Engineer: Which surface of the target does this nanobody cover?

Analyst: It covers a strand, part of a helix and neighbouring loops of a DUF4649 domain-containing protein from Lactobacillales. Every structure here, and every gain, loss or unchanged result, is computed rather than measured.

Engineer: The target sequence, possibly a single domain, is: MLKITYIGGGIEKGVRKVAEYDNSAQFVANQQLEVPDFEDYLKIVEVTDDGKKIDLSESTMHGLYNYLINK

The starting nanobody is: QVQLVESGGGVVQPGRSLRLSCAASGFTFSVYYMGWYRQAPGKQRELVARILIVTGITNYADSVKGRFTISRDNSKNTMYLQMNSLKPEDTAVYYCAANIETSSDIRKTHWGQGTQVTVSS

Numbering runs sequentially along each chain, without an antibody scheme. What do Ser30Arg in the binder's CDR1 and Lys108Arg in its CDR3 do?

Analyst: Ser30 has no lasting contact, while Lys108 rests against the target's Glu20. With both mutations, predicted binding is stronger, and this design becomes the baseline. Arg30 forms a salt bridge with target Glu12, though it lies near the positive Lys17. Arg108 keeps the packing and adds salt bridges to target Glu20 and Asp22. Charge pairing probably helps, but this design cannot separate the mutations.

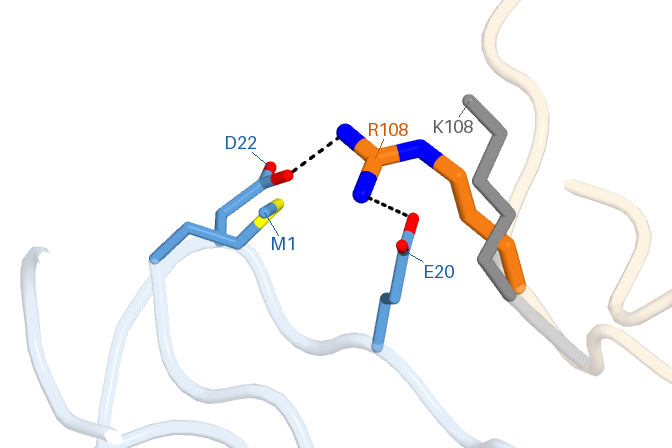
Lys108Arg is shown with the old side chain gray, the new one orange, and target Met1, Glu20 and Asp22 blue. Dashes in these pictures mark polar contacts in a single prediction; the text follows the consensus of the predictions, so the two can differ.

Engineer: What about adding Leu52Glu in CDR2 and Thr109Ile in CDR3?

Analyst: Leu52 lies against target Val35, and Thr109 has no consistent partner. Predicted affinity increases, so both mutations join the baseline. Glu52 makes no steady contact here, but Ile109 meets target Tyr21 and Gln26, and the binder's framework Tyr37 gains a hydrogen bond to target Asn30. These additions may outweigh the lost packing.

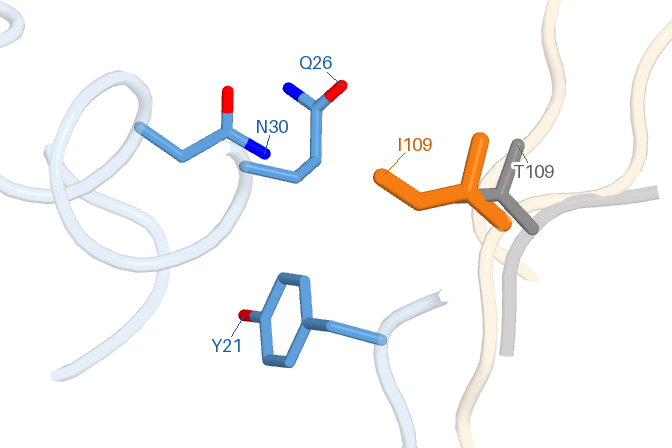
Thr109Ile is shown with target Tyr21, Gln26 and Asn30.

Engineer: And Ile106Thr in CDR3?

Analyst: Ile106 touches Val18 and Glu20 on the target strand. The modelled interaction is essentially unchanged, and the baseline stays. The smaller threonine retains only the Glu20 contact, suggesting that this packing against Val18 matters little.

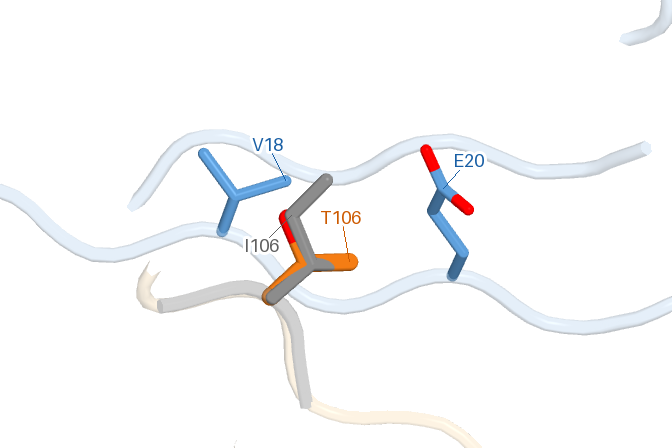
Ile106Thr appears beside target Val18 and Glu20.

Engineer: How do Tyr32Val and Tyr33Phe fare together in CDR1?

Analyst: Tyr32 only brushes target Glu12 and Lys17, whereas Tyr33 hydrogen-bonds to target Asn30 and Asp37 and leans on the latter. Predicted binding is much weaker. Val32 has no stable contact, and Phe33 merely grazes its partners. Binder Asp105 gains a salt bridge to target Lys17 but nears the like-charged Glu12, while binder Arg107 and Ile109 lose some contacts. Losing the Tyr33 hydroxyl is a plausible cause, though Tyr32Val may contribute.

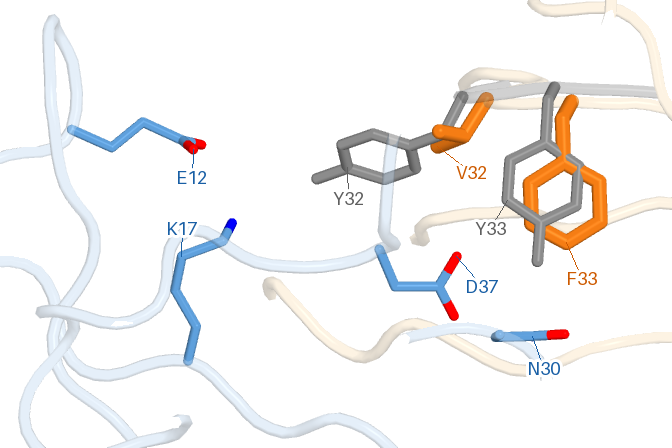
Tyr32Val and Tyr33Phe are drawn with target Glu12, Lys17, Asn30 and Asp37.

Engineer: What happens with Arg50Asn in CDR2?

Analyst: Arg50 spans a target loop, lying against Leu33, hydrogen-bonding to the Val35 backbone and forming a salt bridge with Asp37. Predicted affinity decreases sharply. Asn50 scarcely reaches Leu33, and binder Ile109 loses its contact with target Tyr21. Asparagine lacks the charge and is probably too short.

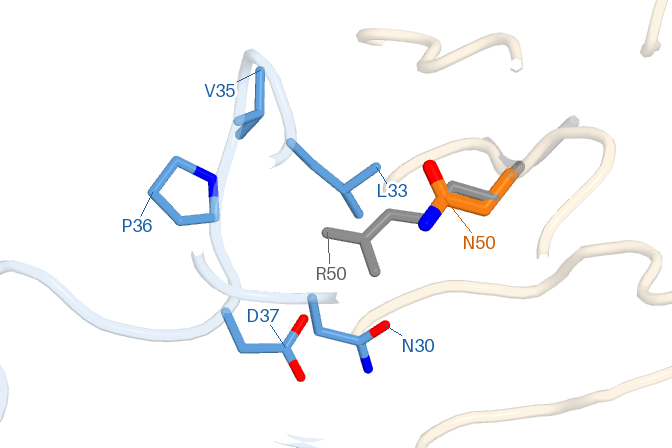
Arg50Asn is shown with target Leu33, Val35 and Asp37.

Engineer: And Arg107Phe in CDR3?

Analyst: Arg107 pairs its backbone with those of target Val18 and Glu20, touches Ala19 and Phe38, and hydrogen-bonds to the Asp37 backbone. The modelled interaction gets far weaker. No reliable pose emerges, so the new contacts are unknown. A rigid ring may be a poor substitute for a flexible chain with a polar tip.

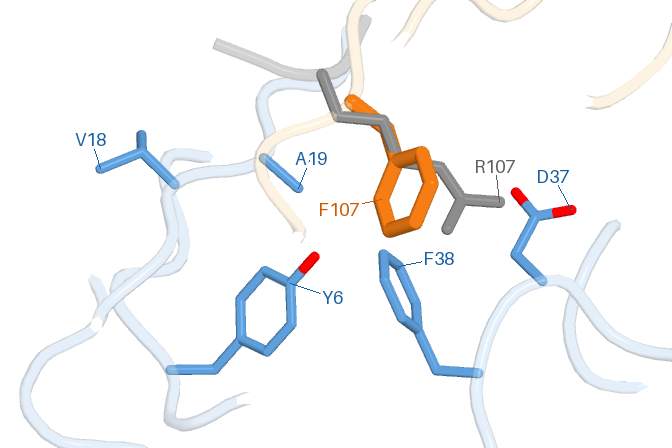
Arg107Phe is laid onto the earlier design's pose near target Val18, Ala19, Asp37 and Phe38.

Engineer: What does Arg107Leu do?

Analyst: It replaces the same arginine, which contacts both the target strand and the Asp37 loop. Predicted binding is again much weaker, and the binder's placement is uncertain. Aromatic or aliphatic, hydrophobic bulk alone seems insufficient here.

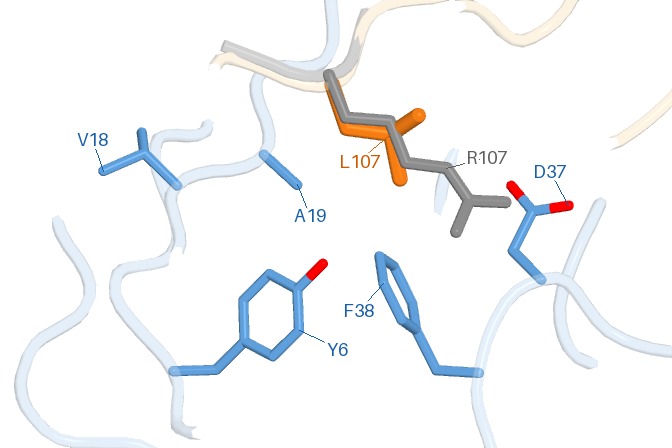
Arg107Leu appears with target Val18, Ala19, Asp37 and Phe38.

Engineer: What about its neighbour, with Arg108Asn?

Analyst: In the baseline, Arg108 lies along target Glu20 and forms a salt bridge with it. There is a large decrease in predicted affinity, with no dependable pose to inspect. A short, neutral side chain presumably gives up both reach and charge pairing.

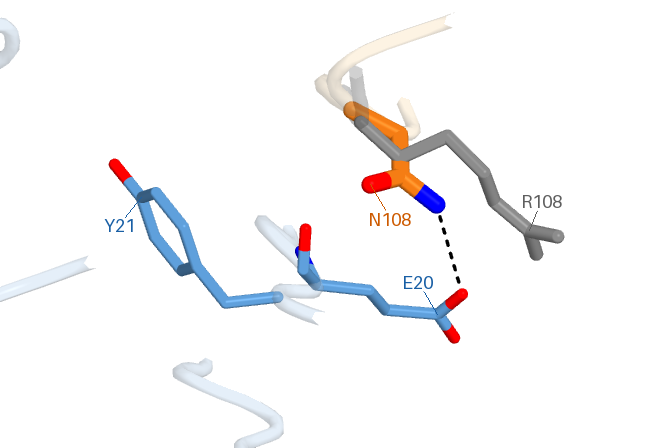
Arg108Asn is drawn beside target Glu20 and Tyr21.

Engineer: How does Arg50Ile compare with the baseline?

Analyst: It removes the arginine that engages target Leu33, Val35 and Asp37. The modelled interaction gets much weaker, and the complex cannot be placed with confidence. Isoleucine can supply neither the side-chain hydrogen bond nor the salt bridge, which may explain the loss.

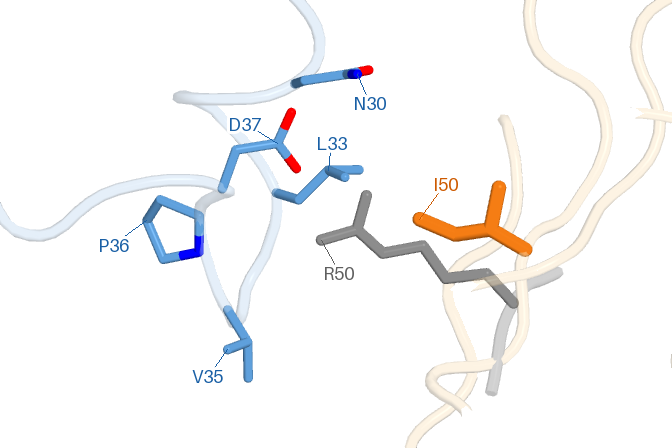
Arg50Ile is shown near target Leu33, Val35 and Asp37.

Engineer: Suppose Arg30Ser comes with Arg50Lys?

Analyst: Arg30 pairs with target Glu12, and Arg50 holds the Leu33 to Asp37 loop. Predicted binding is weaker. Ser30 has no regular partner, while Lys50 keeps only the hydrogen bond to the Val35 backbone. Positive charge alone may not replace arginine's broad, flat tip, although either mutation could be responsible on this evidence.

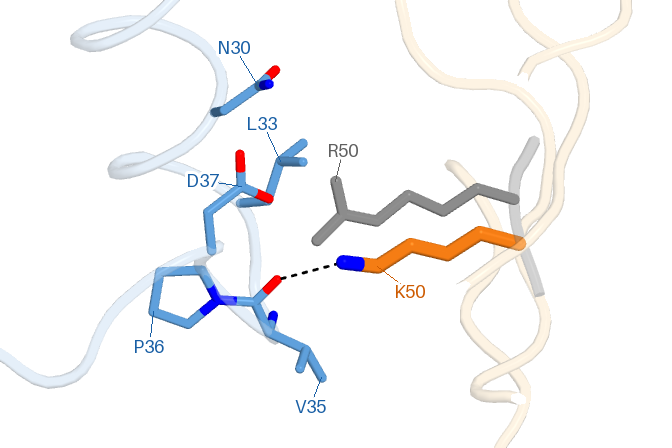
Arg50Lys appears with target Leu33, Val35 and Asp37.

Engineer: And Tyr32Phe with Arg107Asn?

Analyst: Tyr32 skims target Glu12 and Lys17, while Arg107 engages the strand, Asp37 and Phe38. Predicted affinity decreases steeply, leaving no trustworthy pose. The other mutations at 107 suggest that losing arginine is enough, but the effect of Tyr32Phe is not isolated.

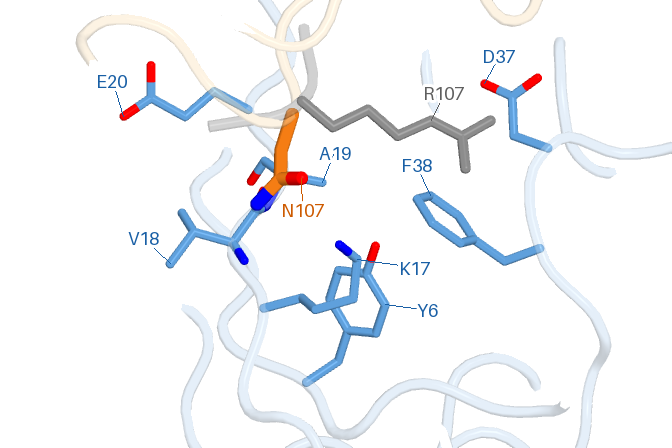
Arg107Asn is overlaid on the earlier design's pose with target Val18, Glu20, Asp37 and Phe38.

Engineer: What follows from Arg30His plus Glu101Asp in CDR3?

Analyst: Arg30 forms a salt bridge with target Glu12 and Glu101 with target Lys17, each also lying near a like charge. Predicted binding stays about level, and neither mutation is kept. His30 loses the bridge, Asp101 preserves the glutamate's contacts, and binder Tyr32 gains a hydrogen bond to Glu12. These changes may be minor or may offset each other.

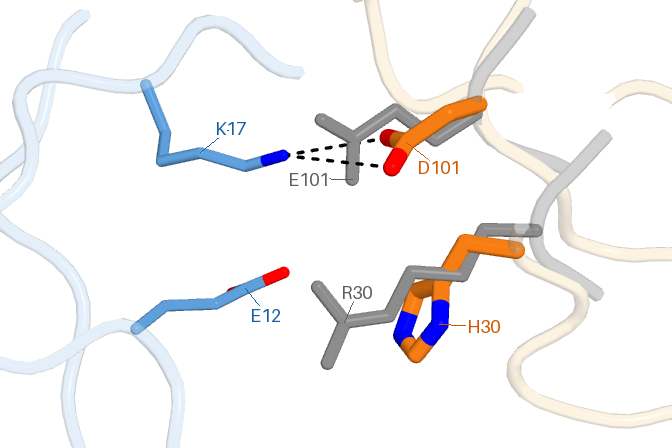
Arg30His and Glu101Asp are shown with target Glu12 and Lys17.

Engineer: What about Tyr33Thr together with Arg50Ile?

Analyst: Both original residues contact target Asp37, with Tyr33 also reaching Asn30 and Arg50 reaching Leu33 and Val35. The modelled interaction becomes far weaker, and no clear arrangement is predicted. Lost polar contacts around Asp37 are a likely reason. Arg50Ile is already very costly alone, so the threonine's share is unknown.

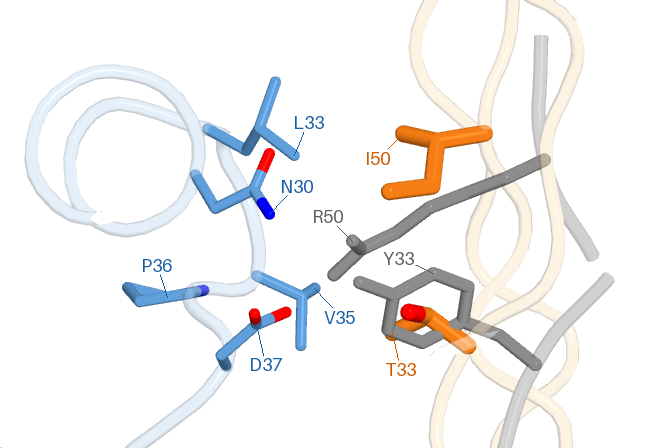
Tyr33Thr and Arg50Ile are drawn with target Asn30, Leu33, Val35 and Asp37.

Engineer: And Arg30Ser by itself?

Analyst: Arg30 pairs with target Glu12 while sitting close to Lys17. Predicted affinity hardly moves, and the baseline keeps arginine. Serine makes no lasting contact, so perhaps the lost attraction and repulsion roughly cancel. This points to Arg50Lys as the cause of the decrease when the two are combined, and suggests that Lys108Arg supplies most of the first design's gain.

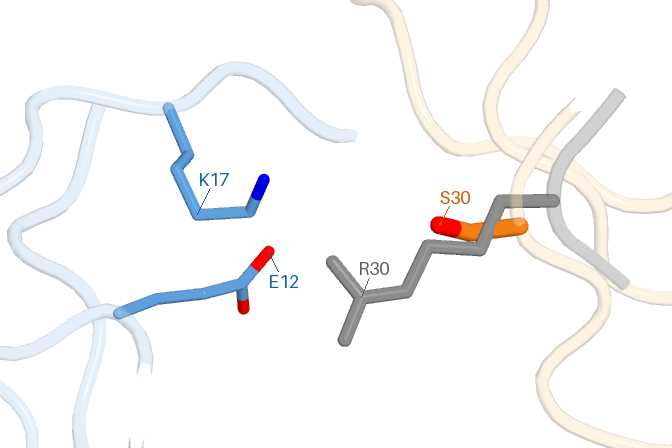
Arg30Ser appears beside target Glu12 and Lys17.

Engineer: What does Asp105Leu do in CDR3?

Analyst: In the baseline, Asp105 makes only glancing contact with target Val18. The modelled interaction gets stronger, and the mutation is carried forward. Leu105 settles against target Lys17 and restores the backbone hydrogen bond to Val18 seen in the starting design. Binder Tyr32 gains a hydrogen bond to Lys17, while Arg107 loses its packing on target Ala19. Leucine probably suits the hydrocarbon stem of the lysine and may steady the backbone pairing.

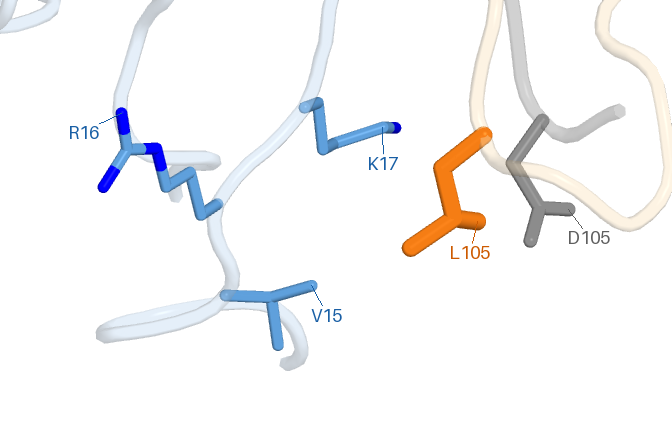
Asp105Leu is shown with target Val15, Arg16 and Lys17.

Engineer: How does Arg50Phe fare on that baseline?

Analyst: Arg50 still contacts target Leu33, Val35 and Asp37. Predicted binding is far weaker. The ring keeps the Leu33 packing but neither polar interaction, which suggests that packing alone cannot do this position's job.

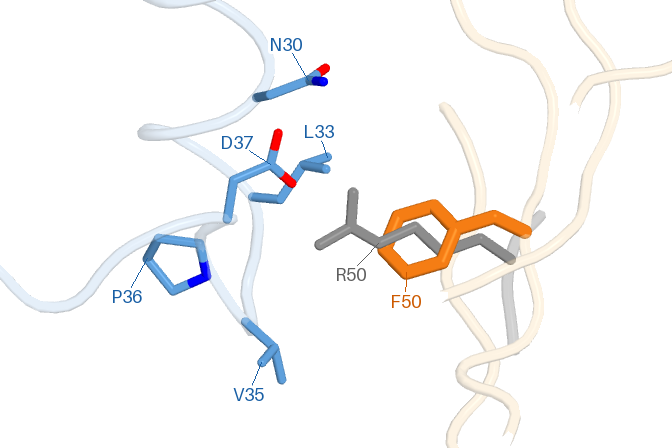
Arg50Phe is drawn near target Leu33, Val35 and Asp37.

Engineer: And Glu52Asp with Arg107Gly?

Analyst: In this baseline Glu52 rests on target Val35, while Arg107 bonds to the backbones of target Val18, Glu20 and Asp37 and touches Phe38. Predicted affinity decreases greatly, with no convincing pose. Glycine removes the side chain and may loosen the paired backbone, though a contribution from Glu52Asp cannot be excluded.

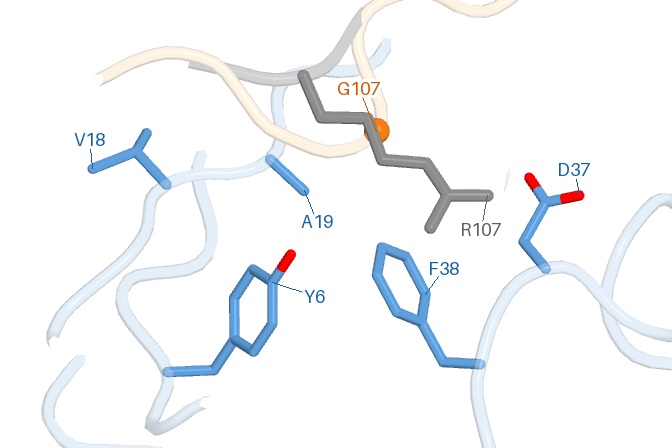
Arg107Gly is superimposed on the earlier design's pose with target Val18, Ala19, Asp37 and Phe38.

Engineer: Which design is best overall?

Analyst: It is the one carrying Ser30Arg, Leu52Glu, Asp105Leu, Lys108Arg and Thr109Ile. Its predicted binding is much stronger than at the start, and its interface is modelled with confidence. Its sequence is: QVQLVESGGGVVQPGRSLRLSCAASGFTFRVYYMGWYRQAPGKQRELVARIEIVTGITNYADSVKGRFTISRDNSKNTMYLQMNSLKPEDTAVYYCAANIETSSLIRRIHWGQGTQVTVSS

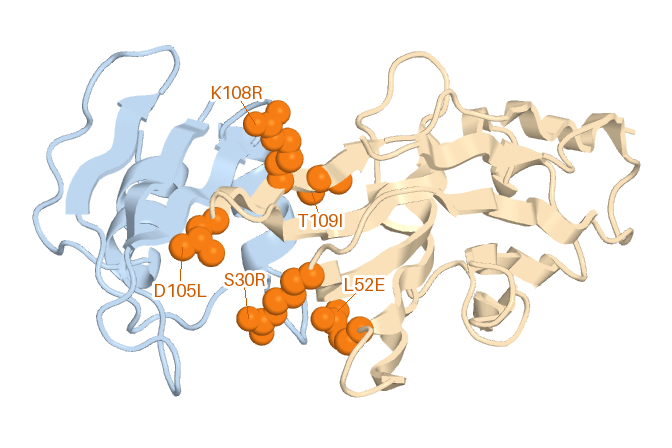
The whole final complex shows the target in pale blue and the binder in pale orange, with side chains that differ from the start as orange spheres.

Engineer: So what does this target want from a binder?

Analyst: Around the target's Asn30 and its Leu33 to Asp37 loop, the predictions favor binder Arg50, which combines reach, hydrogen bonding and charge, and probably Tyr33 with its hydroxyl. Along the target strand, they favor backbone pairing by CDR3, with Arg107 also reaching the loop and Arg108 matching target Glu20. Hydrophobic side chains suit the flanks: Leu105 against target Lys17 and, less certainly, Ile109 against target Tyr21 and Gln26. Binder position 30 is tolerant, and 106 accepts threonine. The predictions argue against a short, neutral residue at 108, against hydrophobic or small replacements at 50 and 107, and apparently even against lysine at 50.